# A nanobody against a PepSY domain, one side chain after another

The starting design was a nanobody of 120 residues, set against a PepSY domain-containing protein from Hyphomicrobium.

The target: MHRLHRRCTFAAALFAMLAGGFAHADDVGPETAKRLLSEGRIKPLSEILDAVRSQVAGEMLEVELELEKTGYVYELKLLRPDGKVQEIEADAASGKILKIEDDD

The starting nanobody: QVQLQESGGGLVQAGGSLRLSCAASGSTFGIYLMGWYRQAPGKQRELVAAISDSGTAYYANSVKGRFTISRDNAANTVYLQMNSLKPEDTAVYYCNVYKLESTLFVEKYWGQGTQVTVSS

Co-folded model of the target and the binder:
Amino acid sequence: MHRLHRRCTFAAALFAMLAGGFAHADDVGPETAKRLLSEGRIKPLSEILDAVRSQVAGEMLEVELELEKTGYVYELKLLRPDGKVQEIEADAASGKILKIEDDD
Amino acid sequence: QVQLQESGGGLVQAGGSLRLSCAASGSTFGIYLMGWYRQAPGKQRELVAAISDSGTAYYANSVKGRFTISRDNAANTVYLQMNSLKPEDTAVYYCNVYKLESTLFVEKYWGQGTQVTVSS
């Protein structure tokens, strides 16, 4: 057997996620994100970044689109000039910045 | 689609210097940030330095004043000059790049890593 210490931990987590719904780990895939954009249900990332950069300087390290209880949310991580990472959430439909936090 | 080739790691005494380089090849259009992360045994991978396509440099506080990042945009190559090395700089150093796929997605690419060992 090839999985000595990489035992059933992933399998158990997968099983628990199905029971617990989609609140945390459900990144919206690329094709769904493109469809939502074409339907006008989310704003383009460029518009979100314009709003964010009026408040935070930096380079984008990560972007995720997620479905949360309140709707679609962009989750961004930006590298600030001081070398720290800024974590940002924005409502994808309205473009409104919901949260700005230090990730470090 | 993007391949990263690192070089320049090795063993050096404390106080010494090393220069890392990393060349990107393949589908390199859209690379907007190049940089270096490092990972010591038992620790999380951490940012060391990054440099944007416009030449703006970003540094972790632990390396400011000792390390200098630079890039050659025509060659898609990033360099890290590491001076005044300390034993705590010992780690595997990973080159990485960030590429904008579209207005919706960031792709990240990583090198295989190069060992830097600083002996006391």
């Amino acid at each position: 057997m090839h999985r000595l210490h990489r035992r059933c931990t992933f399998a158990a987590a997968l099983f628990a996620m199905l029971a617990g719904g989609f609140a945390h780990a459900d990144d919206v895939g690329p094709e769904t994100a493109k469809r939502l954009l074409s339907e006008g249900r989310i704003k383009p990332l460029s518009e979100i970044l314009d709003a964010v950069r009026s408040q935070v300087a930096g380079e984008m390290l990560e972007v995720e689109l997620e479905l949360e209880k309140t709707g679609y949310v962009y989750e961004l991580k930006l590298l600030r000039p001081d070398g720290k990472v800024q974590e940002i959430e924005a409502d994808a439909a309205s473009g409104k910045i919901l949260k700005i936090e230090d990730d470090d | 689609q993007v391949q990263l080739q690192e070089s320049g790691g090795g063993l050096v005494q404390a106080g010494g210097s090393l220069r890392l380089s990393c060349a990107a090849s393949g589908s390199t259009f859209g690379i907007y940030l190049m940089g270096w992360y490092r990972q010591a045994p038992g620790k999380q991978r951490e940012l060391v330095a990054a440099i944007s396509d416009s030449g703006t440099a970003y540094y972790a506080n632990s390396v400011k004043g000792r390390f200098t990042i630079s890039r050659d945009n025509a060659a898609n190559t990033v360099y890290l000059q590491m001076n005044s090395l300390k034993p705590e700089d010992t780690a595997v150093y990973y080159c990485n790049v960030y590429k904008l796929e579209s207005t919706l997605f960031v792709e990240k690419y990583w090198g295989q890593g190069t060992q830097v060992t600083v002996s006391s």

Every structure and every effect on binding here was a computational prediction, and none was measured. Residues are numbered sequentially along each chain, without an antibody numbering scheme.

The nanobody sat across a strand and a helix of the target. From CDR1, Y32 packed on target M60 and hydrogen-bonded to its backbone, while L33 touched target E59. From CDR2, S52 also met E59, and Y58 lay on target E59, L79, R80 and P81, with framework L47 joining it at L79.

CDR3 reached both elements. On the target's strand, binder Y98 packed on L61, V106 covered M60 and V63, and K108 formed a salt bridge with E62. On the helix, binder L104 met A33, K34 and L37, and F105 met P30 and K34. Each round changed the working design, the best one so far.

## CDR3 between helix and strand

Round 1 tried Y98D and T103I, and the variant was predicted to bind far less strongly. Binder Y98 had rested on target L61, while T103 only grazed target L37, L45 and S46. The variant found no reliable placement, so its contacts could not be read. Aspartate may have been a poor neighbour for a leucine on an acidic strand. Both changes were dropped.

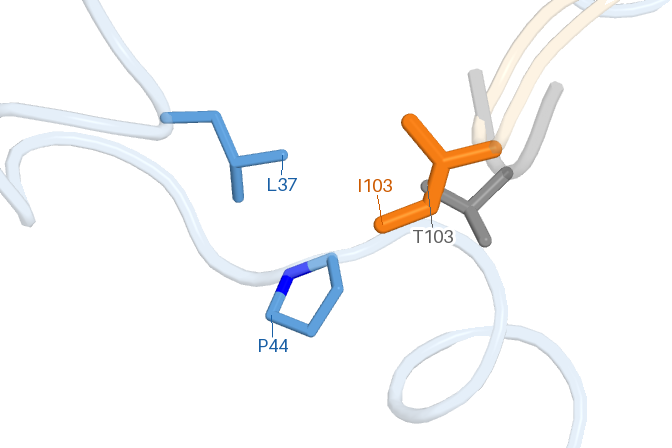
T103I near target L37 and P44, with the variant laid onto the earlier pose, the old side chain gray, the new one orange and the target blue. The close-ups each come from a single predicted structure, whose polar contacts are dashed; some don't hold up in repeat predictions, and the text doesn't count them.

In round 2, with L104V and V106L, the modelled complex seemed far more tightly bound. The smaller V104 kept target A33 and L37 but left K34. The longer L106 kept target M60 and V63 and added E62, and binder T103 settled onto L37. Moving bulk from the helix side to the strand side plausibly improved the fit. This became the working design.

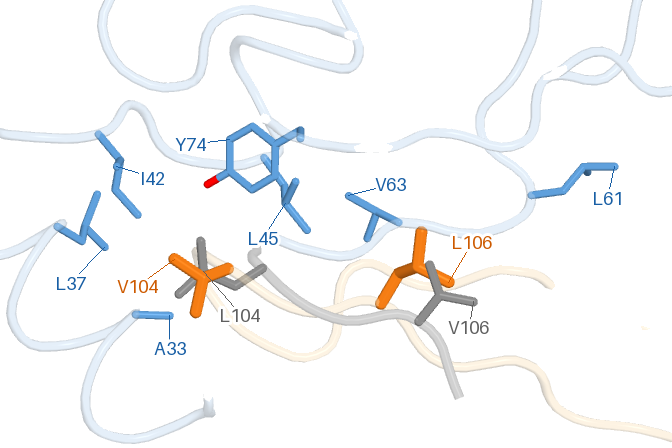
L104V and V106L among target A33, L37, I42, L45, L61, V63 and Y74.

Round 3 brought S52G and L106G, and all told, the variant was expected to bind much more weakly. Binder S52 had only brushed target R53 and E59, but L106 had covered M60, E62 and V63. No dependable pose emerged. Glycine has no side chain to pack, so losing the leucine seemed the likelier cause. Neither change was kept.

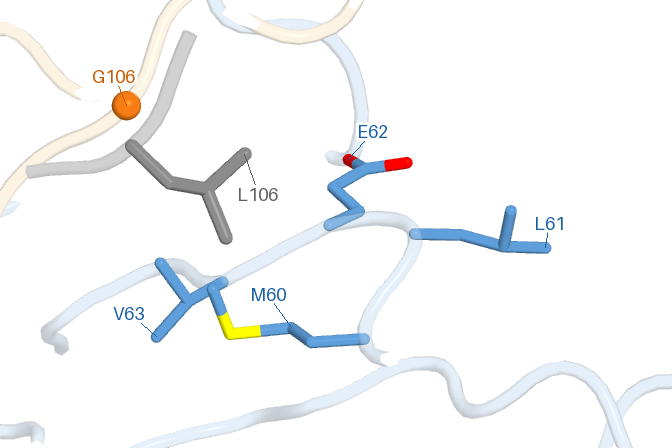
L106G beside target M60, L61, E62 and V63.

Round 4 made F29S and F105H, and against the working design, this was predicted to be the stronger binder. Binder position 29, in CDR1, had no lasting target contact in either form. F105 had packed on target P30, whereas H105 just skimmed L45. These contacts did not explain the gain. Both changes were carried forward.

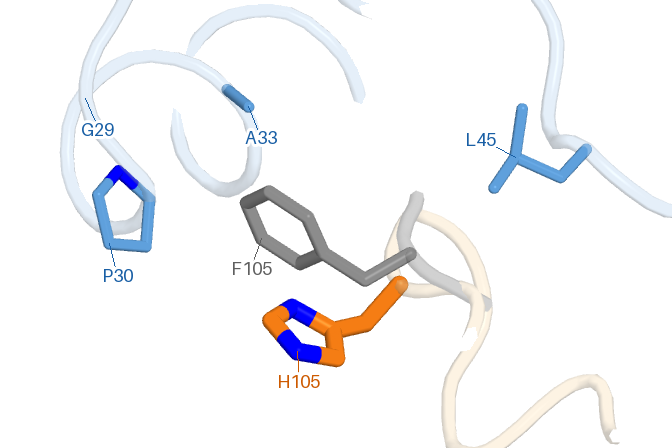
F105H with target G29, P30, A33 and L45.

## Around the target's R53, E59 and L61

The round 5 variant, D53I with Y98R, was computed to bind far less strongly. Binder R98 kept target L61, hydrogen-bonded to its backbone and formed a salt bridge with E62. But I53 gave up the salt bridge from binder D53 to target R53. Binder Y32 also lost target L49 and R53, and Y58 lost a hydrogen bond to E59. Those losses may have outweighed the new bonds, and the pair was discarded.

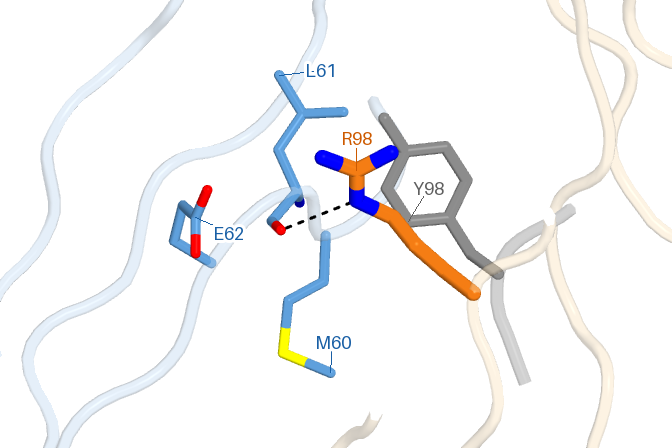
Y98R against target M60, L61 and E62.

With D53M and Y98F in round 6, the predicted complex seemed much more loosely bound. Binder F98 still packed on target L61, but M53 made no stable contact, and the same Y32 and Y58 interactions disappeared. The repeated pattern suggested that D53 helped position CDR1 and CDR2 in this design, although both rounds also removed Y98. The working design stood.

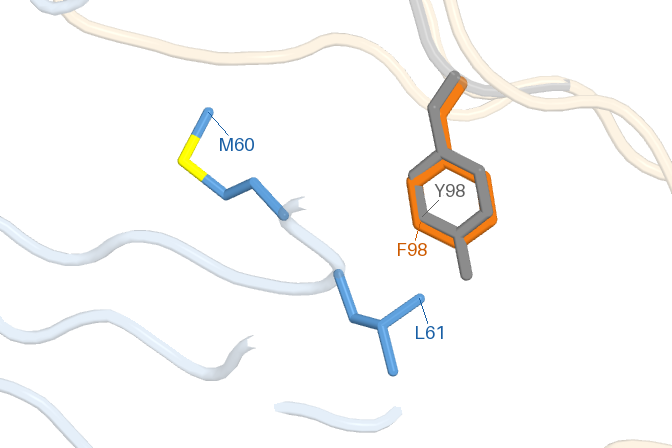
Y98F near target M60 and L61, with the old binder laid onto the new pose.

Round 7 combined Y32F and Y58M, and overall the variant was predicted to bind far more weakly. Binder Y32 had hydrogen-bonded to the backbone of target M60. Y58 had bonded to target E59 while packing on it and on L79, R80 and P81. The variant could not be placed with confidence, perhaps because it lacked both hydroxyls and one broad ring. The tyrosines stayed.

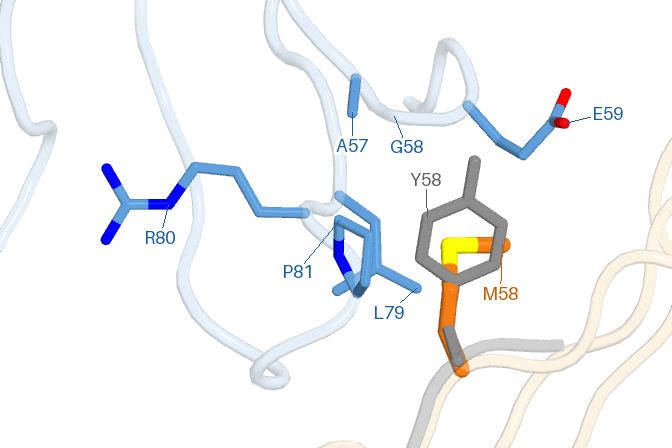
Y58M beside target E59, L79, R80 and P81.

Round 8 tried Y98I and T103P, which gave a stronger predicted binder than the working design. Binder I98 still met target L61. P103, like the threonine, packed on target L37 and shared a backbone hydrogen bond with L45, and proline may have stiffened the loop in that shape. Binder S102 gained target K34. Y32 traded target L49 and R53 for packing and a hydrogen bond at E59, and the D53 salt bridge vanished, so it was evidently dispensable in this arrangement. Both changes entered the working design.

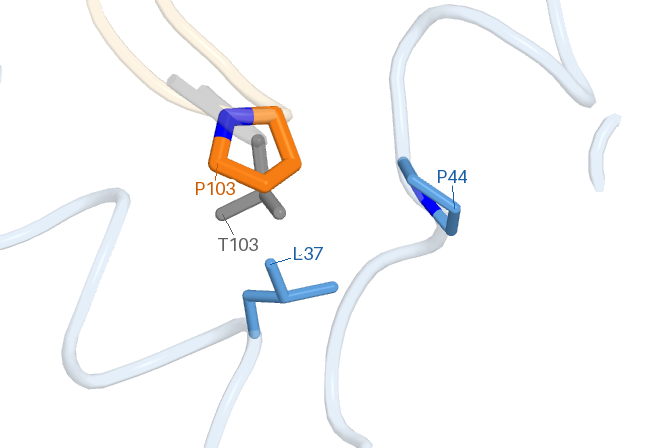
T103P next to target L37 and P44.

## The helical patch and the flanks of CDR3

The round 9 variant, P103I with V104G, was expected to bind far less strongly. Binder V104 had by then been nestled among target A33, K34, L37 and I42, and glycine left only glancing contacts. I103 lost both the firm packing on target L37 and the backbone bond to L45. The loop tip seemed to have lost shape and nonpolar filling together, and the pair was set aside.

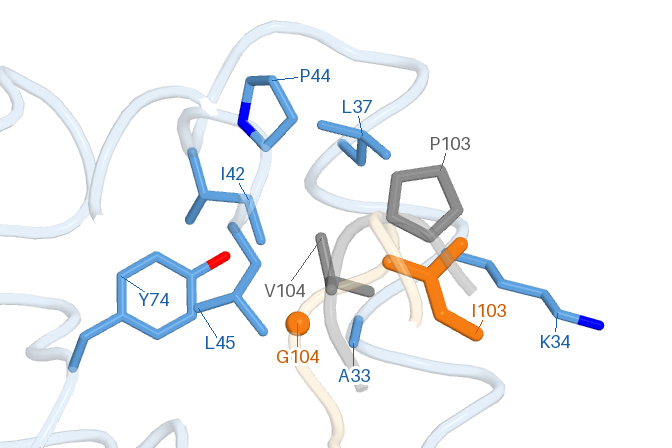
V104G and P103I among target A33, K34, L37, I42 and L45.

In round 10, with D53I and L106Y, the modelled complex seemed far more loosely bound. Binder D53 no longer had a regular partner, whereas L106 packed on target M60 and V63. The variant had no trustworthy pose, but a tyrosine ring may have been too bulky for the leucine's place. Nothing was carried forward.

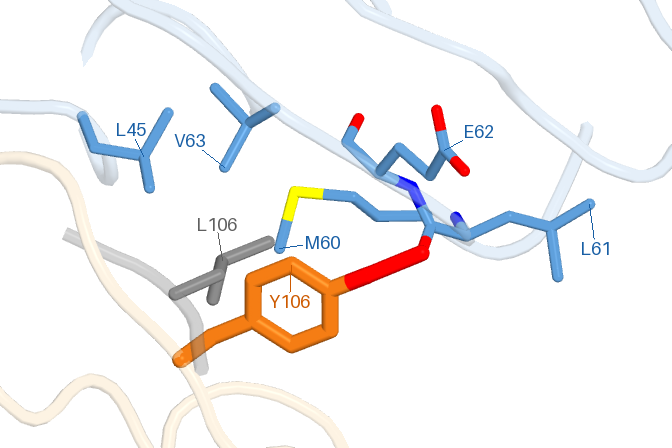
L106Y with target L45, M60, L61, E62 and V63.

Round 11 introduced S102Q and K108H, and taken together they were predicted to weaken binding greatly. Binder Q102 hardly reached target K34, where serine had packed. H108 hydrogen-bonded to the backbone of target L61 but lost the salt bridge to E62, as suits a shorter, mostly uncharged side chain. Binder V104 also left target I42. Both changes were rejected.

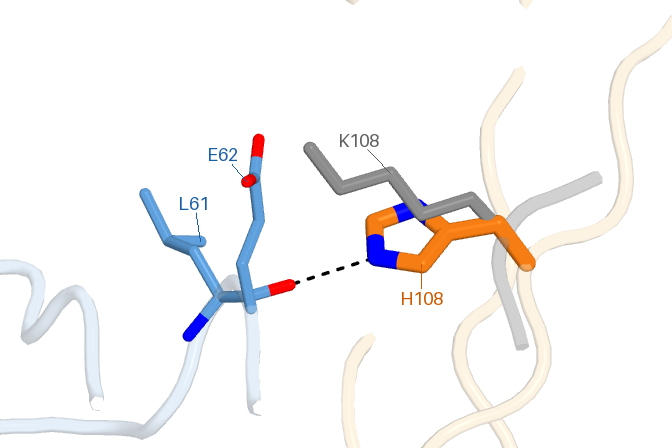
K108H beside target L61 and E62.

Round 12 made L100M and S102E, and beside the working design, this was computed to be much the weaker binder. Binder position 100 touched the target only lightly either way. E102 gained a salt bridge with target K34, but V104 lost K34 and I42, and K108 stopped packing on E62. The new charge pair may have pulled the loop out of its seat. The working design was unchanged.

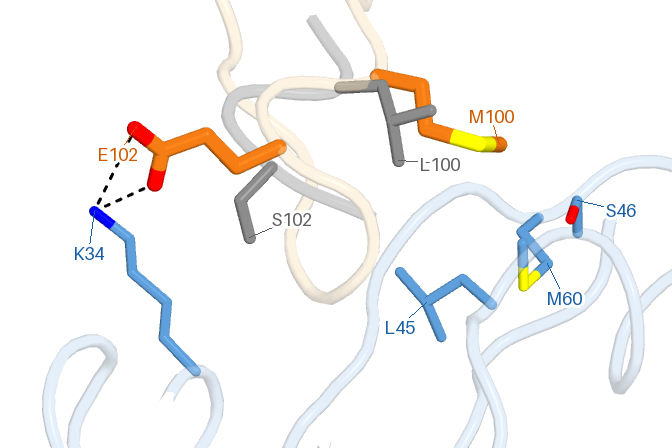
S102E and L100M with target K34, L45, S46 and M60.

## Along the strand and across to the helix

In round 13, the S52H and Y59I variant was predicted to bind less strongly. Binder H52 packed on target E59, which serine had only grazed, while I59 lost the tyrosine's faint touch on target D82 and G83. These small shifts in CDR2 offered no clear explanation, and neither change was adopted.

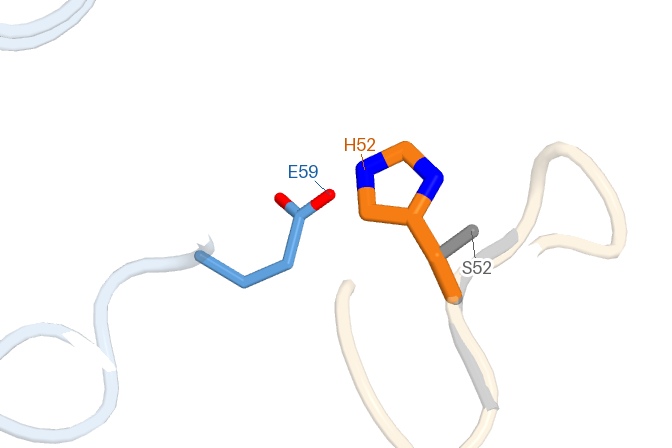
S52H near target E59, with the old binder laid onto the new pose.

With I98K and H105T in round 14, the computed complex seemed more loosely bound. Binder K98 still packed on target L61, and T105 on P30, where H105 had come to rest. The losses lay elsewhere, as binder Y32 left target E59 and K108 stopped packing on E62. Keeping the same partners apparently did not preserve the surrounding fit. The pair was dropped.

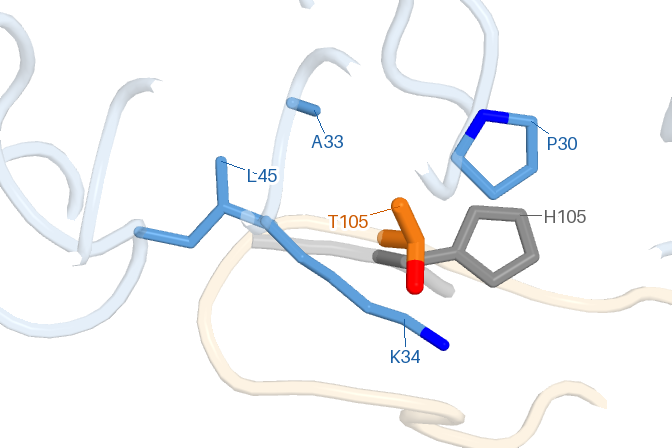
H105T with target P30, A33, K34 and L45.

Round 15 tried Y32H and L106H, and all told, the variant was predicted to bind much more weakly. Binder H32 kept a hydrogen bond to target E59 but lost its packing and the bond to M60. H106 also left target M60, packing on E62 and V63 and bonding to the backbone of V63. Uncovering the methionine from both sides probably cost more than that bond returned. Neither histidine was kept.

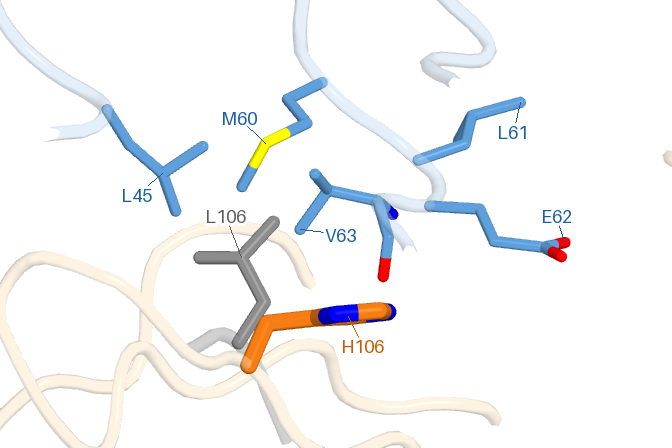
L106H among target L45, M60, L61, E62 and V63.

Round 16 brought I98L and L106R, giving a weaker predicted binder than the working design. Binder L98 held on to target L61. R106 kept target M60 and gained a salt bridge with E62, but left V63, and both binder Y32 and Y58 lost their hydrogen bonds to E59. The added charge pair did not seem to repay those losses, and the working design remained.

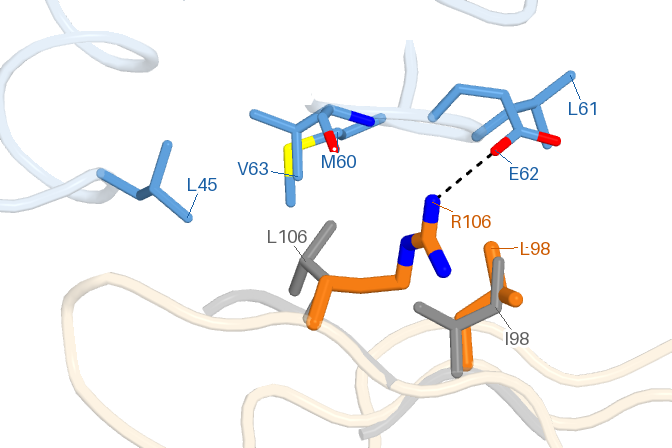
L106R and I98L beside target M60, L61, E62 and V63.

The round 17 variant, T56V with L106G, was expected to bind far less strongly. Binder position 56, in CDR2, had no consistent target contact before or after. G106 lost target M60 and scarcely met V63, which pointed to the missing leucine as the likely cause. A new hydrogen bond from binder Y32 to target R53 did not compensate, and both changes were discarded.

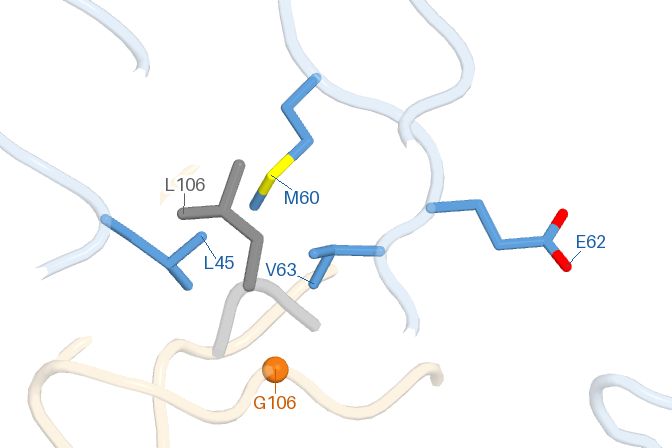
L106G with target L45, M60, E62 and V63.

In round 18, with S102L and P103F, the modelled complex seemed more loosely bound. Binder L102 added target P30 to its contact with K34, and F103 kept L37 and the backbone bond to L45. Other packing appeared too, but binder V104 lost target K34 and I42, and K108 stopped packing on E62. The larger side chains may have displaced their neighbour, and they were not retained.

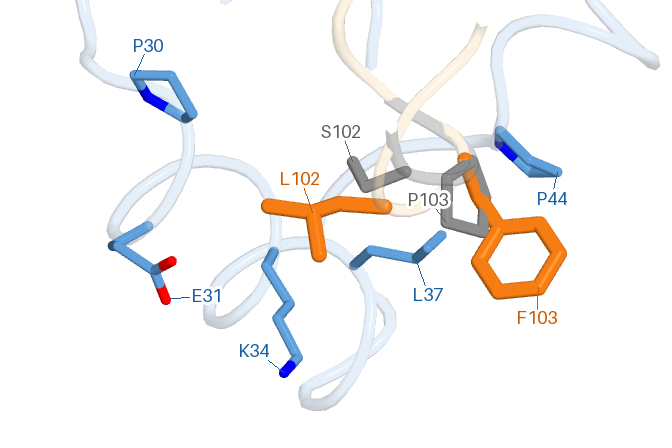
P103F and S102L near target P30, E31, K34, L37 and P44.

## The whole interface

The best design was the one from round 8, carrying F29S, Y98I, T103P, L104V, F105H and V106L. It was predicted to bind far more strongly than the start, with a confidently modelled interface.

Its sequence: QVQLQESGGGLVQAGGSLRLSCAASGSTSGIYLMGWYRQAPGKQRELVAAISDSGTAYYANSVKGRFTISRDNAANTVYLQMNSLKPEDTAVYYCNVIKLESPVHLEKYWGQGTQVTVSS

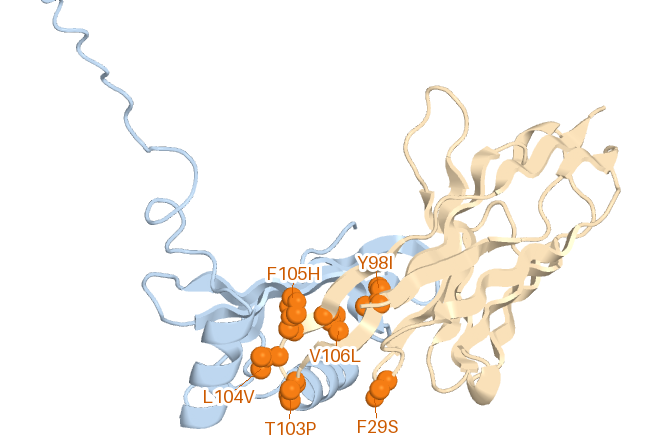
The final complex, with the target pale blue, the binder pale orange and side chains that differ from the start as orange spheres.

So what did this target want? Changes always came in pairs, so each preference is an inference. Along the target's strand, the predictions favored binder tyrosines at 32 and 58, which combined packing with hydrogen bonds to E59 and, for Y32, the backbone of M60. They favored isoleucine at 98 against target L61, leucine at 106 over M60 and V63, and lysine at 108 to pair with E62.

At the target's helices, they favored a compact CDR3 tip: serine at 102 by K34, proline at 103 on L37 with a backbone bond to L45, valine at 104 among A33, K34, L37 and I42, and histidine at 105 by P30.

The things to avoid were glycine at binder 104 or 106, rings or charge at 106, charge at 98, and extra bulk at 102 and 103. Variants that gained a salt bridge while losing established packing were all predicted to bind more weakly.